Fitting a nanobody to an AAA+ ATPase domain

A surface made of loops and a short stretch of strand poses a mixed chemical problem. It offers backbone groups that need well-aimed hydrogen bonds, histidine and proline rings that a partner can rest against, and acidic side chains that must give up water if buried. Our site is such a surface, on an AAA+ ATPase domain-containing protein from Chromobacterium haemolyticum, and our binder is a 125-residue nanobody.

Target sequence: MAKRELWPAAMQVWQVTGEKGAGKTRLASALGEVARQHGLAVEMADDVTAAGQLHGLLKMRTTAPDLLIVVSEHPLDFPRPADMVLHLNRGDAGKVEQLAAQVWARESRKEQTS

Starting nanobody: DVQLVESGGGLVNPGGSLRLSCAASGRTFSISTMGWFRQAPGKEREFVVAINWRGTTYDAVSLEGRFTISRDNAKNTVYLQINSLRPEDTAVYYCASYRGGKGGYGLYPEENDYWGQGTLVTVSS

All structures and binding outcomes here are computed, and none is measured in the lab. Residues are numbered sequentially along each chain, without an antibody numbering scheme. Each round alters the working design, meaning the best so far, and is judged against it. The changes are always in the binder, mostly in its CDR2 and CDR3 loops.

1. Problem: What does G101R+Y105L+Y108S, all in CDR3, do to the starting design? Solution: The modelled interface deteriorates, and the changes are dropped. Beforehand, binder Y105 hydrogen-bonds to target D77 and the backbone of P75, while Y108 bonds to the target backbone at G18, E19 and E73. G101 has no lasting contact. The variant cannot be placed reliably on the target. Losing two tyrosines is a plausible cause, but the three changes cannot be separated.

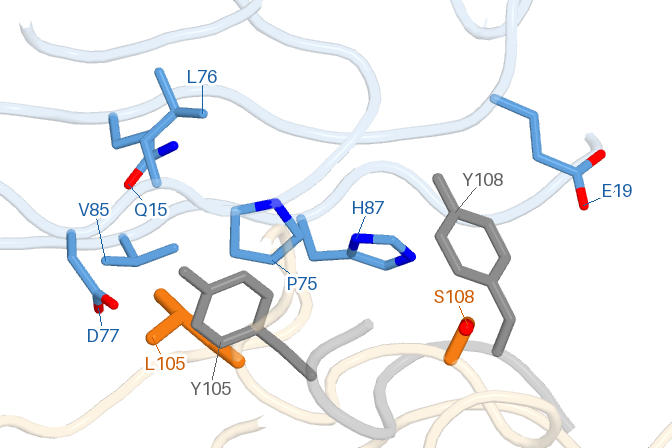
Y105L and Y108S near target E19, P75, D77 and H87, with old side chains in gray, new ones in orange and target residues in blue. In every panel, a dashed line is a polar contact in that particular model; the text follows the consensus of the predictions, so the two can differ.

2. Problem: How does CDR3 fare with the polar set Y105N+L107H+Y108K? Solution: The combination is predicted to be damaging, so the starting design stays. Besides the two tyrosines, it replaces binder L107, which rests against target P75 and H87. No dependable binding arrangement emerges. All three newcomers can form hydrogen bonds, but that ability alone apparently cannot replace the shapes and nonpolar surface removed.

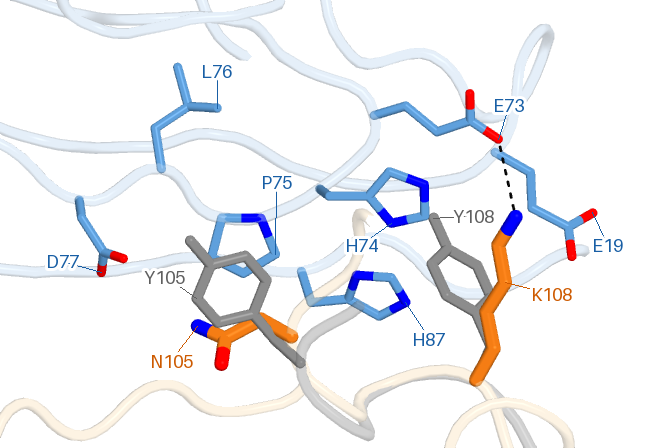
Y108K and Y105N near target E19, E73, H74, P75 and D77.

3. Problem: What follows from W53S+G103S+L107V, which spans CDR2 and CDR3? Solution: The modelled interface improves greatly, and this becomes the working design. Binder positions 53 and 103 make no consistent contact before or after, and V107 meets the same target residues as leucine, P75 and H87. The contacts therefore offer little explanation. The shorter valine may fit more comfortably, though this round cannot credit any single change.

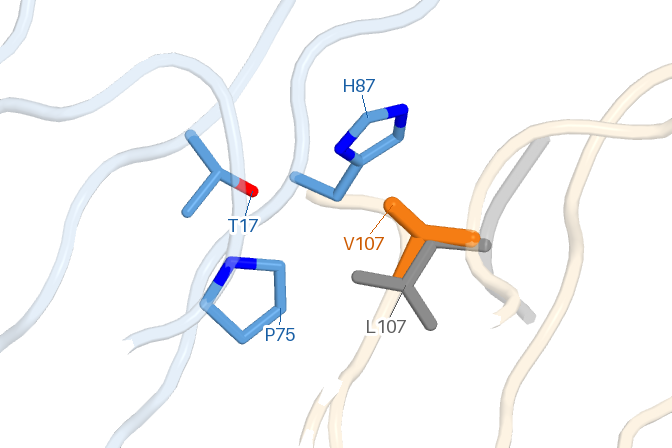
L107V beside target T17, P75 and H87.

4. Problem: What happens with Y108N alone in CDR3? Solution: Predicted binding falls sharply, and tyrosine stays. Binder Y108 combines its three backbone hydrogen bonds with packing against target G18, E19, H74 and H87. Asparagine only grazes E19 and H74. Its amide is polar, but probably too short to reach the backbone groups, and it has no ring to fill the space on the way.

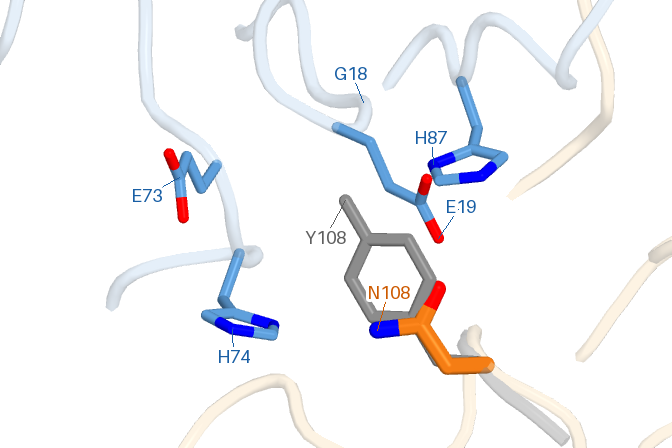
Y108N among target G18, E19, E73, H74 and H87.

5. Problem: How does the model respond to Y58Q+D59N+Y105F, two changes in CDR2 and one in CDR3? Solution: The interface deteriorates in the prediction, and none is kept. Binder Y58 lies against target P75 and V85, whereas glutamine leaves P75, touches V85 and H87, and hydrogen-bonds to T17. N59 preserves the main-chain bonds to target V85 and H87, and F105 touches P75 as tyrosine does at this stage. Binder Y108 also loses its packing on target G18. The missing ring at 58 is a reasonable suspect, although it is not isolated.

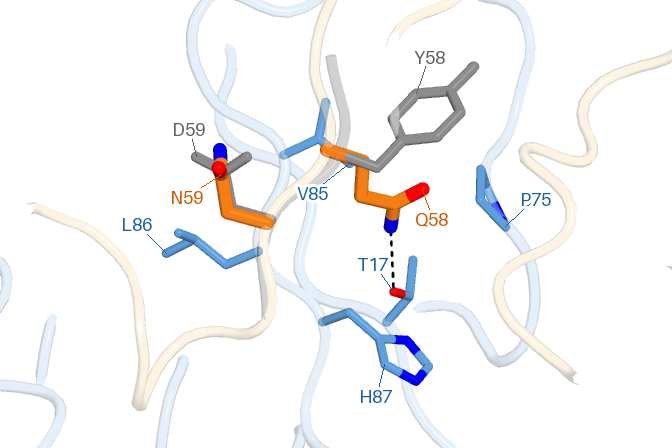
Y58Q and D59N near target T17, P75, V85 and H87.

6. Problem: What is the effect of shortening a CDR3 side chain with V107A? Solution: It is predicted to be damaging, and valine remains. Alanine still touches target H87 but no longer reaches P75. Two other hydrogen bonds disappear, from binder Y108 to the target G18 backbone and from binder E111 to target H74. Valine's two methyl groups may therefore support the surrounding loop as well as cover the proline.

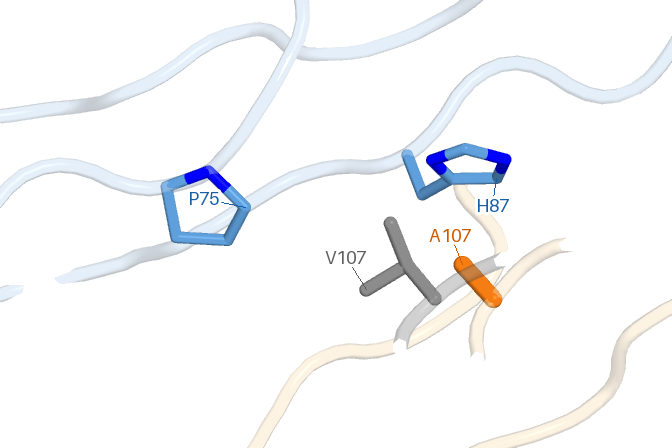
V107A beside target P75 and H87.

7. Problem: What about exchanging one aromatic residue for another with Y108W? Solution: The modelled interface deteriorates severely, so the change is discarded. Tyrosine's bonds to the target backbone give way to a complex with no trustworthy placement. Tryptophan is wider and carries its hydrogen-bond donor within the ring system, while tyrosine has a hydroxyl at the tip. Aromatic character alone seems insufficient here.

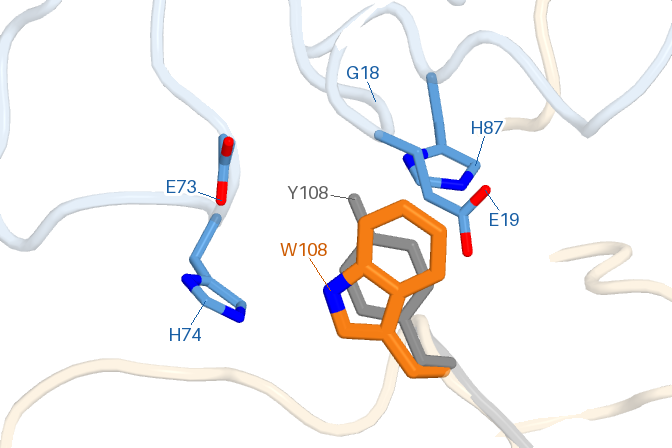
Y108W among target G18, E19, E73, H74 and H87.

8. Problem: How does Y108S behave on its own? Solution: A large loss is predicted, and the working design is unchanged. Again the binder finds no convincing position. Serine has a hydroxyl but holds it close to its own main chain, presumably far short of target G18, E19 and E73. Tyrosine's ring appears to act as both a packing surface and a rigid spacer.

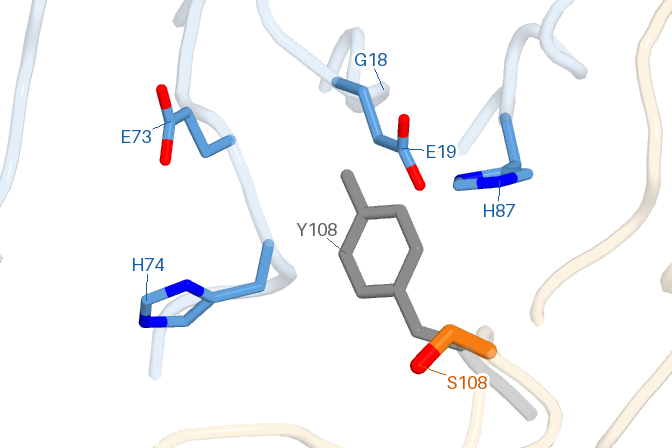
Y108S with target G18, E19, E73, H74 and H87.

9. Problem: Does N112Q, late in CDR3, make a difference? Solution: It is predicted to be advantageous and is carried forward. Neither asparagine nor the slightly longer glutamine keeps in touch with the target. Elsewhere, binder S103 gains packing against target D77. A shift in how the loop sits could be responsible, but the contacts do not establish that.

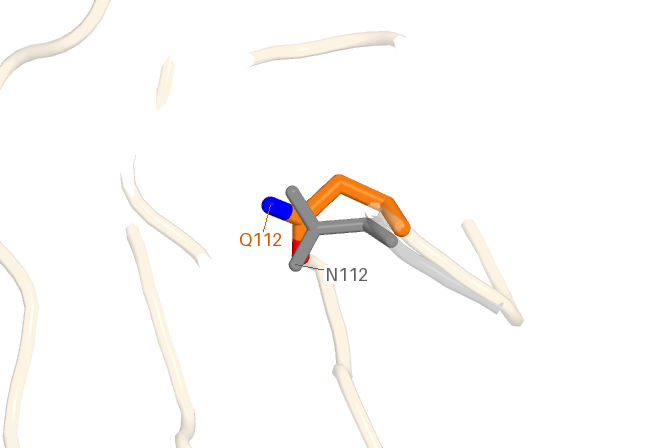
N112Q, with no target residue close enough to be drawn.

10. Problem: What comes of adding a positive charge to CDR3 with G100R? Solution: The modelled interface deteriorates, so glycine is retained. Binder G100 has no regular target partner, while arginine forms a salt bridge with target D77. Binder Y105 gains contact with target P75, but S103 loses both its hydrogen bond and its packing with D77. The new charge pair may simply displace a useful interaction, and the loop may also miss glycine's flexibility.

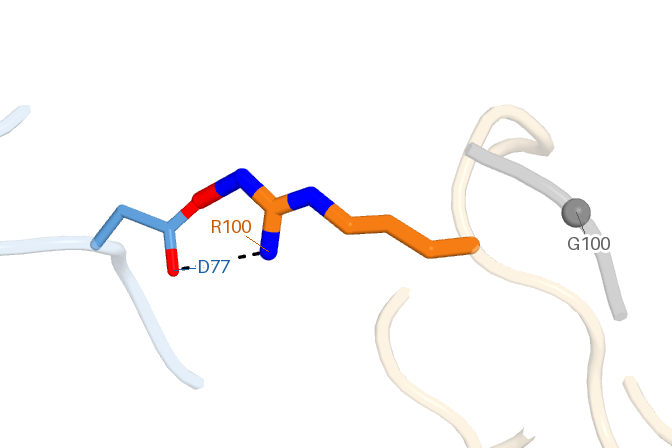
G100R and target D77, with the old binder laid onto the new pose.

11. Problem: What does removing a side chain near the start of CDR3 with Y98G do? Solution: The modelled interface improves, and G98 joins the working design. Position 98 has no sustained target contact in either form, so the effect is probably indirect. Binder R54 trades a salt bridge with target D77 for a hydrogen bond to the F78 backbone. Binder E111 gains packing on target H74, while S103 loses its packing on D77. Removing the ring may let the loops settle differently.

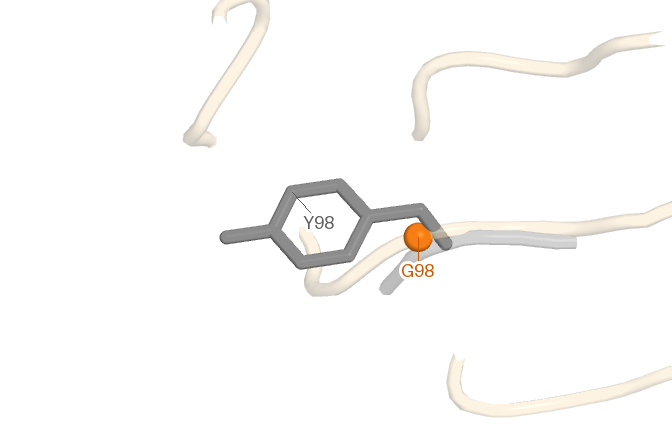
Y98G, with no target residue near enough to appear.

12. Problem: How is a larger ring received in CDR2, with Y58W? Solution: It is predicted to be highly damaging and is set aside. Tryptophan keeps target V85 but loses P75. The newly gained contacts of binder R54 with target F78, and of binder E111 packing on H74, vanish too. Extra bulk apparently does not mean extra coverage, and it may nudge the binder out of position.

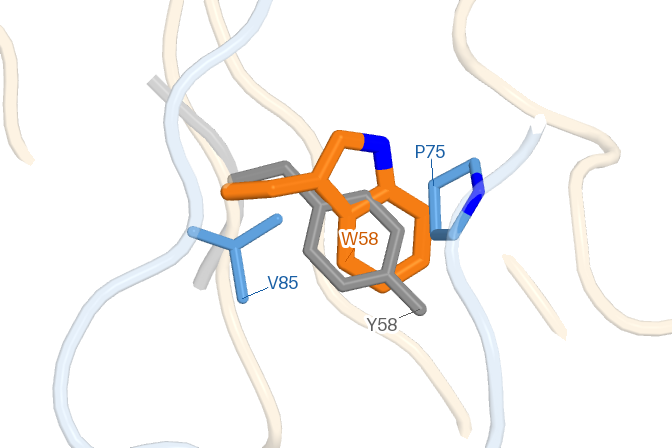
Y58W beside target P75 and V85.

13. Problem: What happens when Y105L is made by itself in CDR3? Solution: The change is predicted to be tolerated, with about the same result, so the working design keeps tyrosine. By now binder Y105 only leans on target H74, without the hydrogen bonds it makes in the starting design. Leucine makes no persistent contact at all. That remaining ring contact seems to contribute little in this version of the binder.

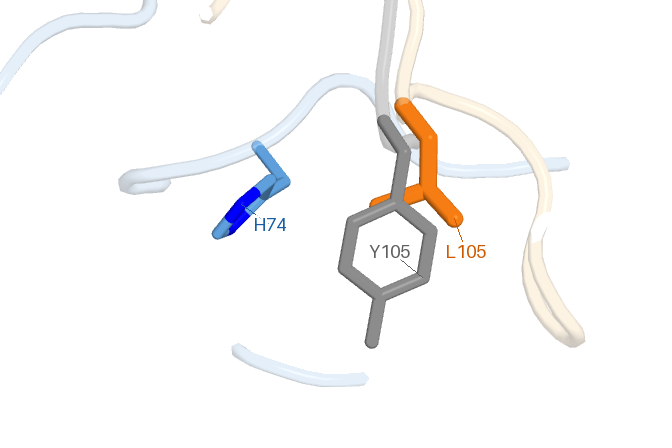
Y105L near target H74.

14. Problem: What does restoring the original CDR3 residue with V107L do? Solution: The modelled interface deteriorates markedly, and valine stays. Both side chains touch target P75 and H87, but the surroundings differ. Binder D59 loses its main-chain bond to target V85, binder E111 stops packing on target H74, and binder R54 returns from the F78 backbone to its salt bridge with D77. Leucine may be too long to let those neighbours seat properly. This supports a role for valine in the gain of round 3.

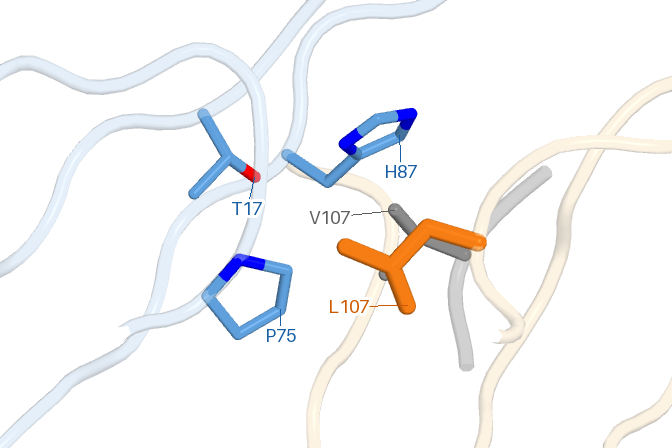
V107L beside target T17, P75 and H87.

15. Problem: How do Y58L+V107L+Y108W behave together across CDR2 and CDR3? Solution: Predicted binding drops steeply, and all three are rejected. Binder L58 touches target P75, V85 and H87, and L107 still meets P75 and H87. W108 packs on target E19, H74 and H87 and hydrogen-bonds to E19, but lacks tyrosine's set of backbone bonds. Binder K102 picks up target H74, and S103 and Y105 pick up P75. However, binder D59 loses both main-chain bonds, and R54 loses its bond to target F78. The added touches apparently cannot make up for the lost backbone bonds.

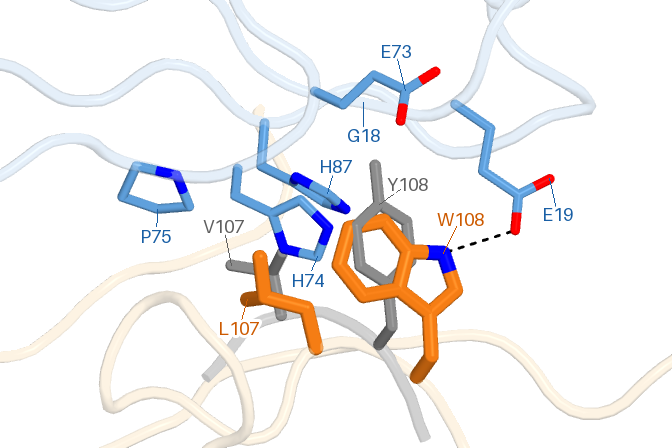
Y108W and V107L near target G18, E19, E73, H74, P75 and H87.

16. Problem: What is the result of placing a long, basic side chain in CDR3 with Y108R? Solution: The modelled interface deteriorates drastically, leaving the working design as it is. Arginine might seem a natural partner for target E19 and E73, yet no reliable complex results. Tyrosine's hydrogen bonds go to the backbone of those residues, so their charge is a poor guide. A flexible, charged chain probably cannot reproduce that geometry.

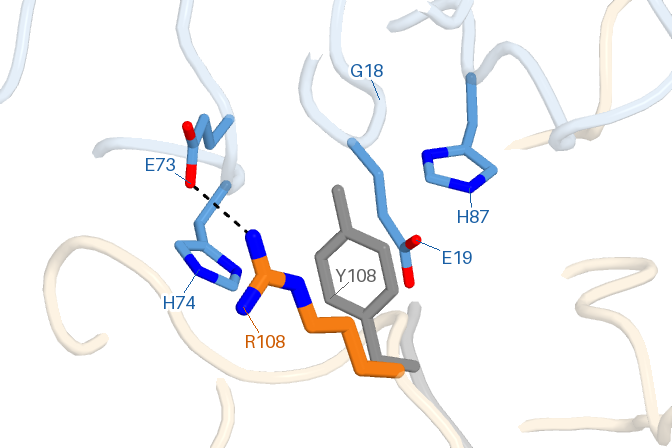
Y108R among target G18, E19, E73, H74 and H87.

17. Problem: What does Y58R+G104V+Y108R do across the two loops? Solution: The set is predicted to be severely damaging and is not adopted. It removes the binder's rings at 58 and 108 and adds bulk at G104, which only brushes target H74 and P75. The resulting placement is too uncertain to interpret. Y108R alone has a similar effect, so little can be concluded about the other two changes.

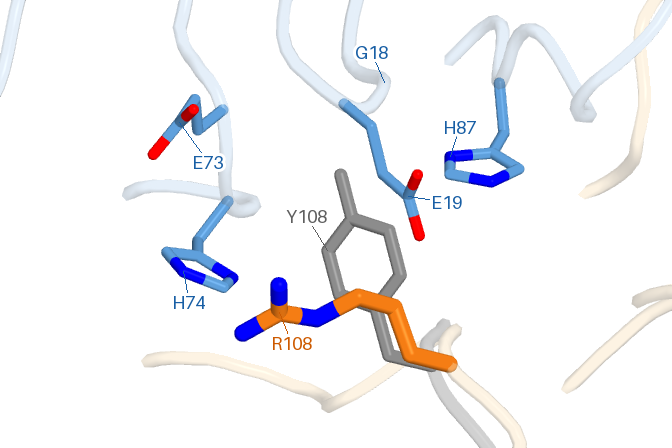
Y108R, one of this round's changes, with target G18, E19, E73, H74 and H87.

The best design overall comes from round 11 and carries W53S+Y98G+G103S+L107V+N112Q. Its interface is confidently modelled and is predicted to be far better than that of the starting design.

Final nanobody: DVQLVESGGGLVNPGGSLRLSCAASGRTFSISTMGWFRQAPGKEREFVVAINSRGTTYDAVSLEGRFTISRDNAKNTVYLQINSLRPEDTAVYYCASGRGGKSGYGVYPEEQDYWGQGTLVTVSS

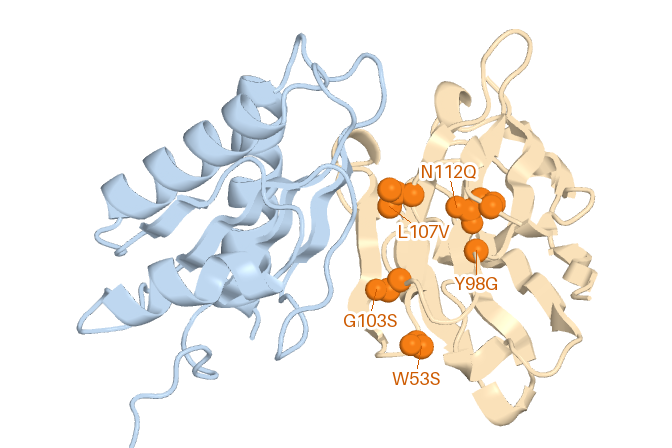
The final complex, with the target in pale blue, the binder in pale orange and side chains that differ from the start as orange spheres.

So what does this target want? Above all, the predictions favor tyrosine at binder 108, with its ring against target H74 and H87 and its hydrogen bonds to the backbone of G18, E19 and E73. At 107 they favor valine, a compact nonpolar group that covers target P75 and H87, where alanine seems too small and leucine too long. At 58 they favor tyrosine across target P75 and V85, next to the main-chain pairing of binder D59 with target V85 and H87.

The framework completes the modelled interface. Binder E44 pairs with target R90, F47 rests on H87, V61 nestles among L27, L88 and L99, and E64 touches Q102. These positions are never varied, so their preferences remain untested, as does the like-charge pairing of binder E110 with target E19.

Around this core, the predictions favor G98 and Q112, probably for indirect reasons, and allow leucine at 105. They argue against any tested substitute for Y108, tryptophan at 58, and arginine at 100, even though it supplies a salt bridge. The designs they favor keep the backbone hydrogen bonds intact, with side chains just large enough to fit around them.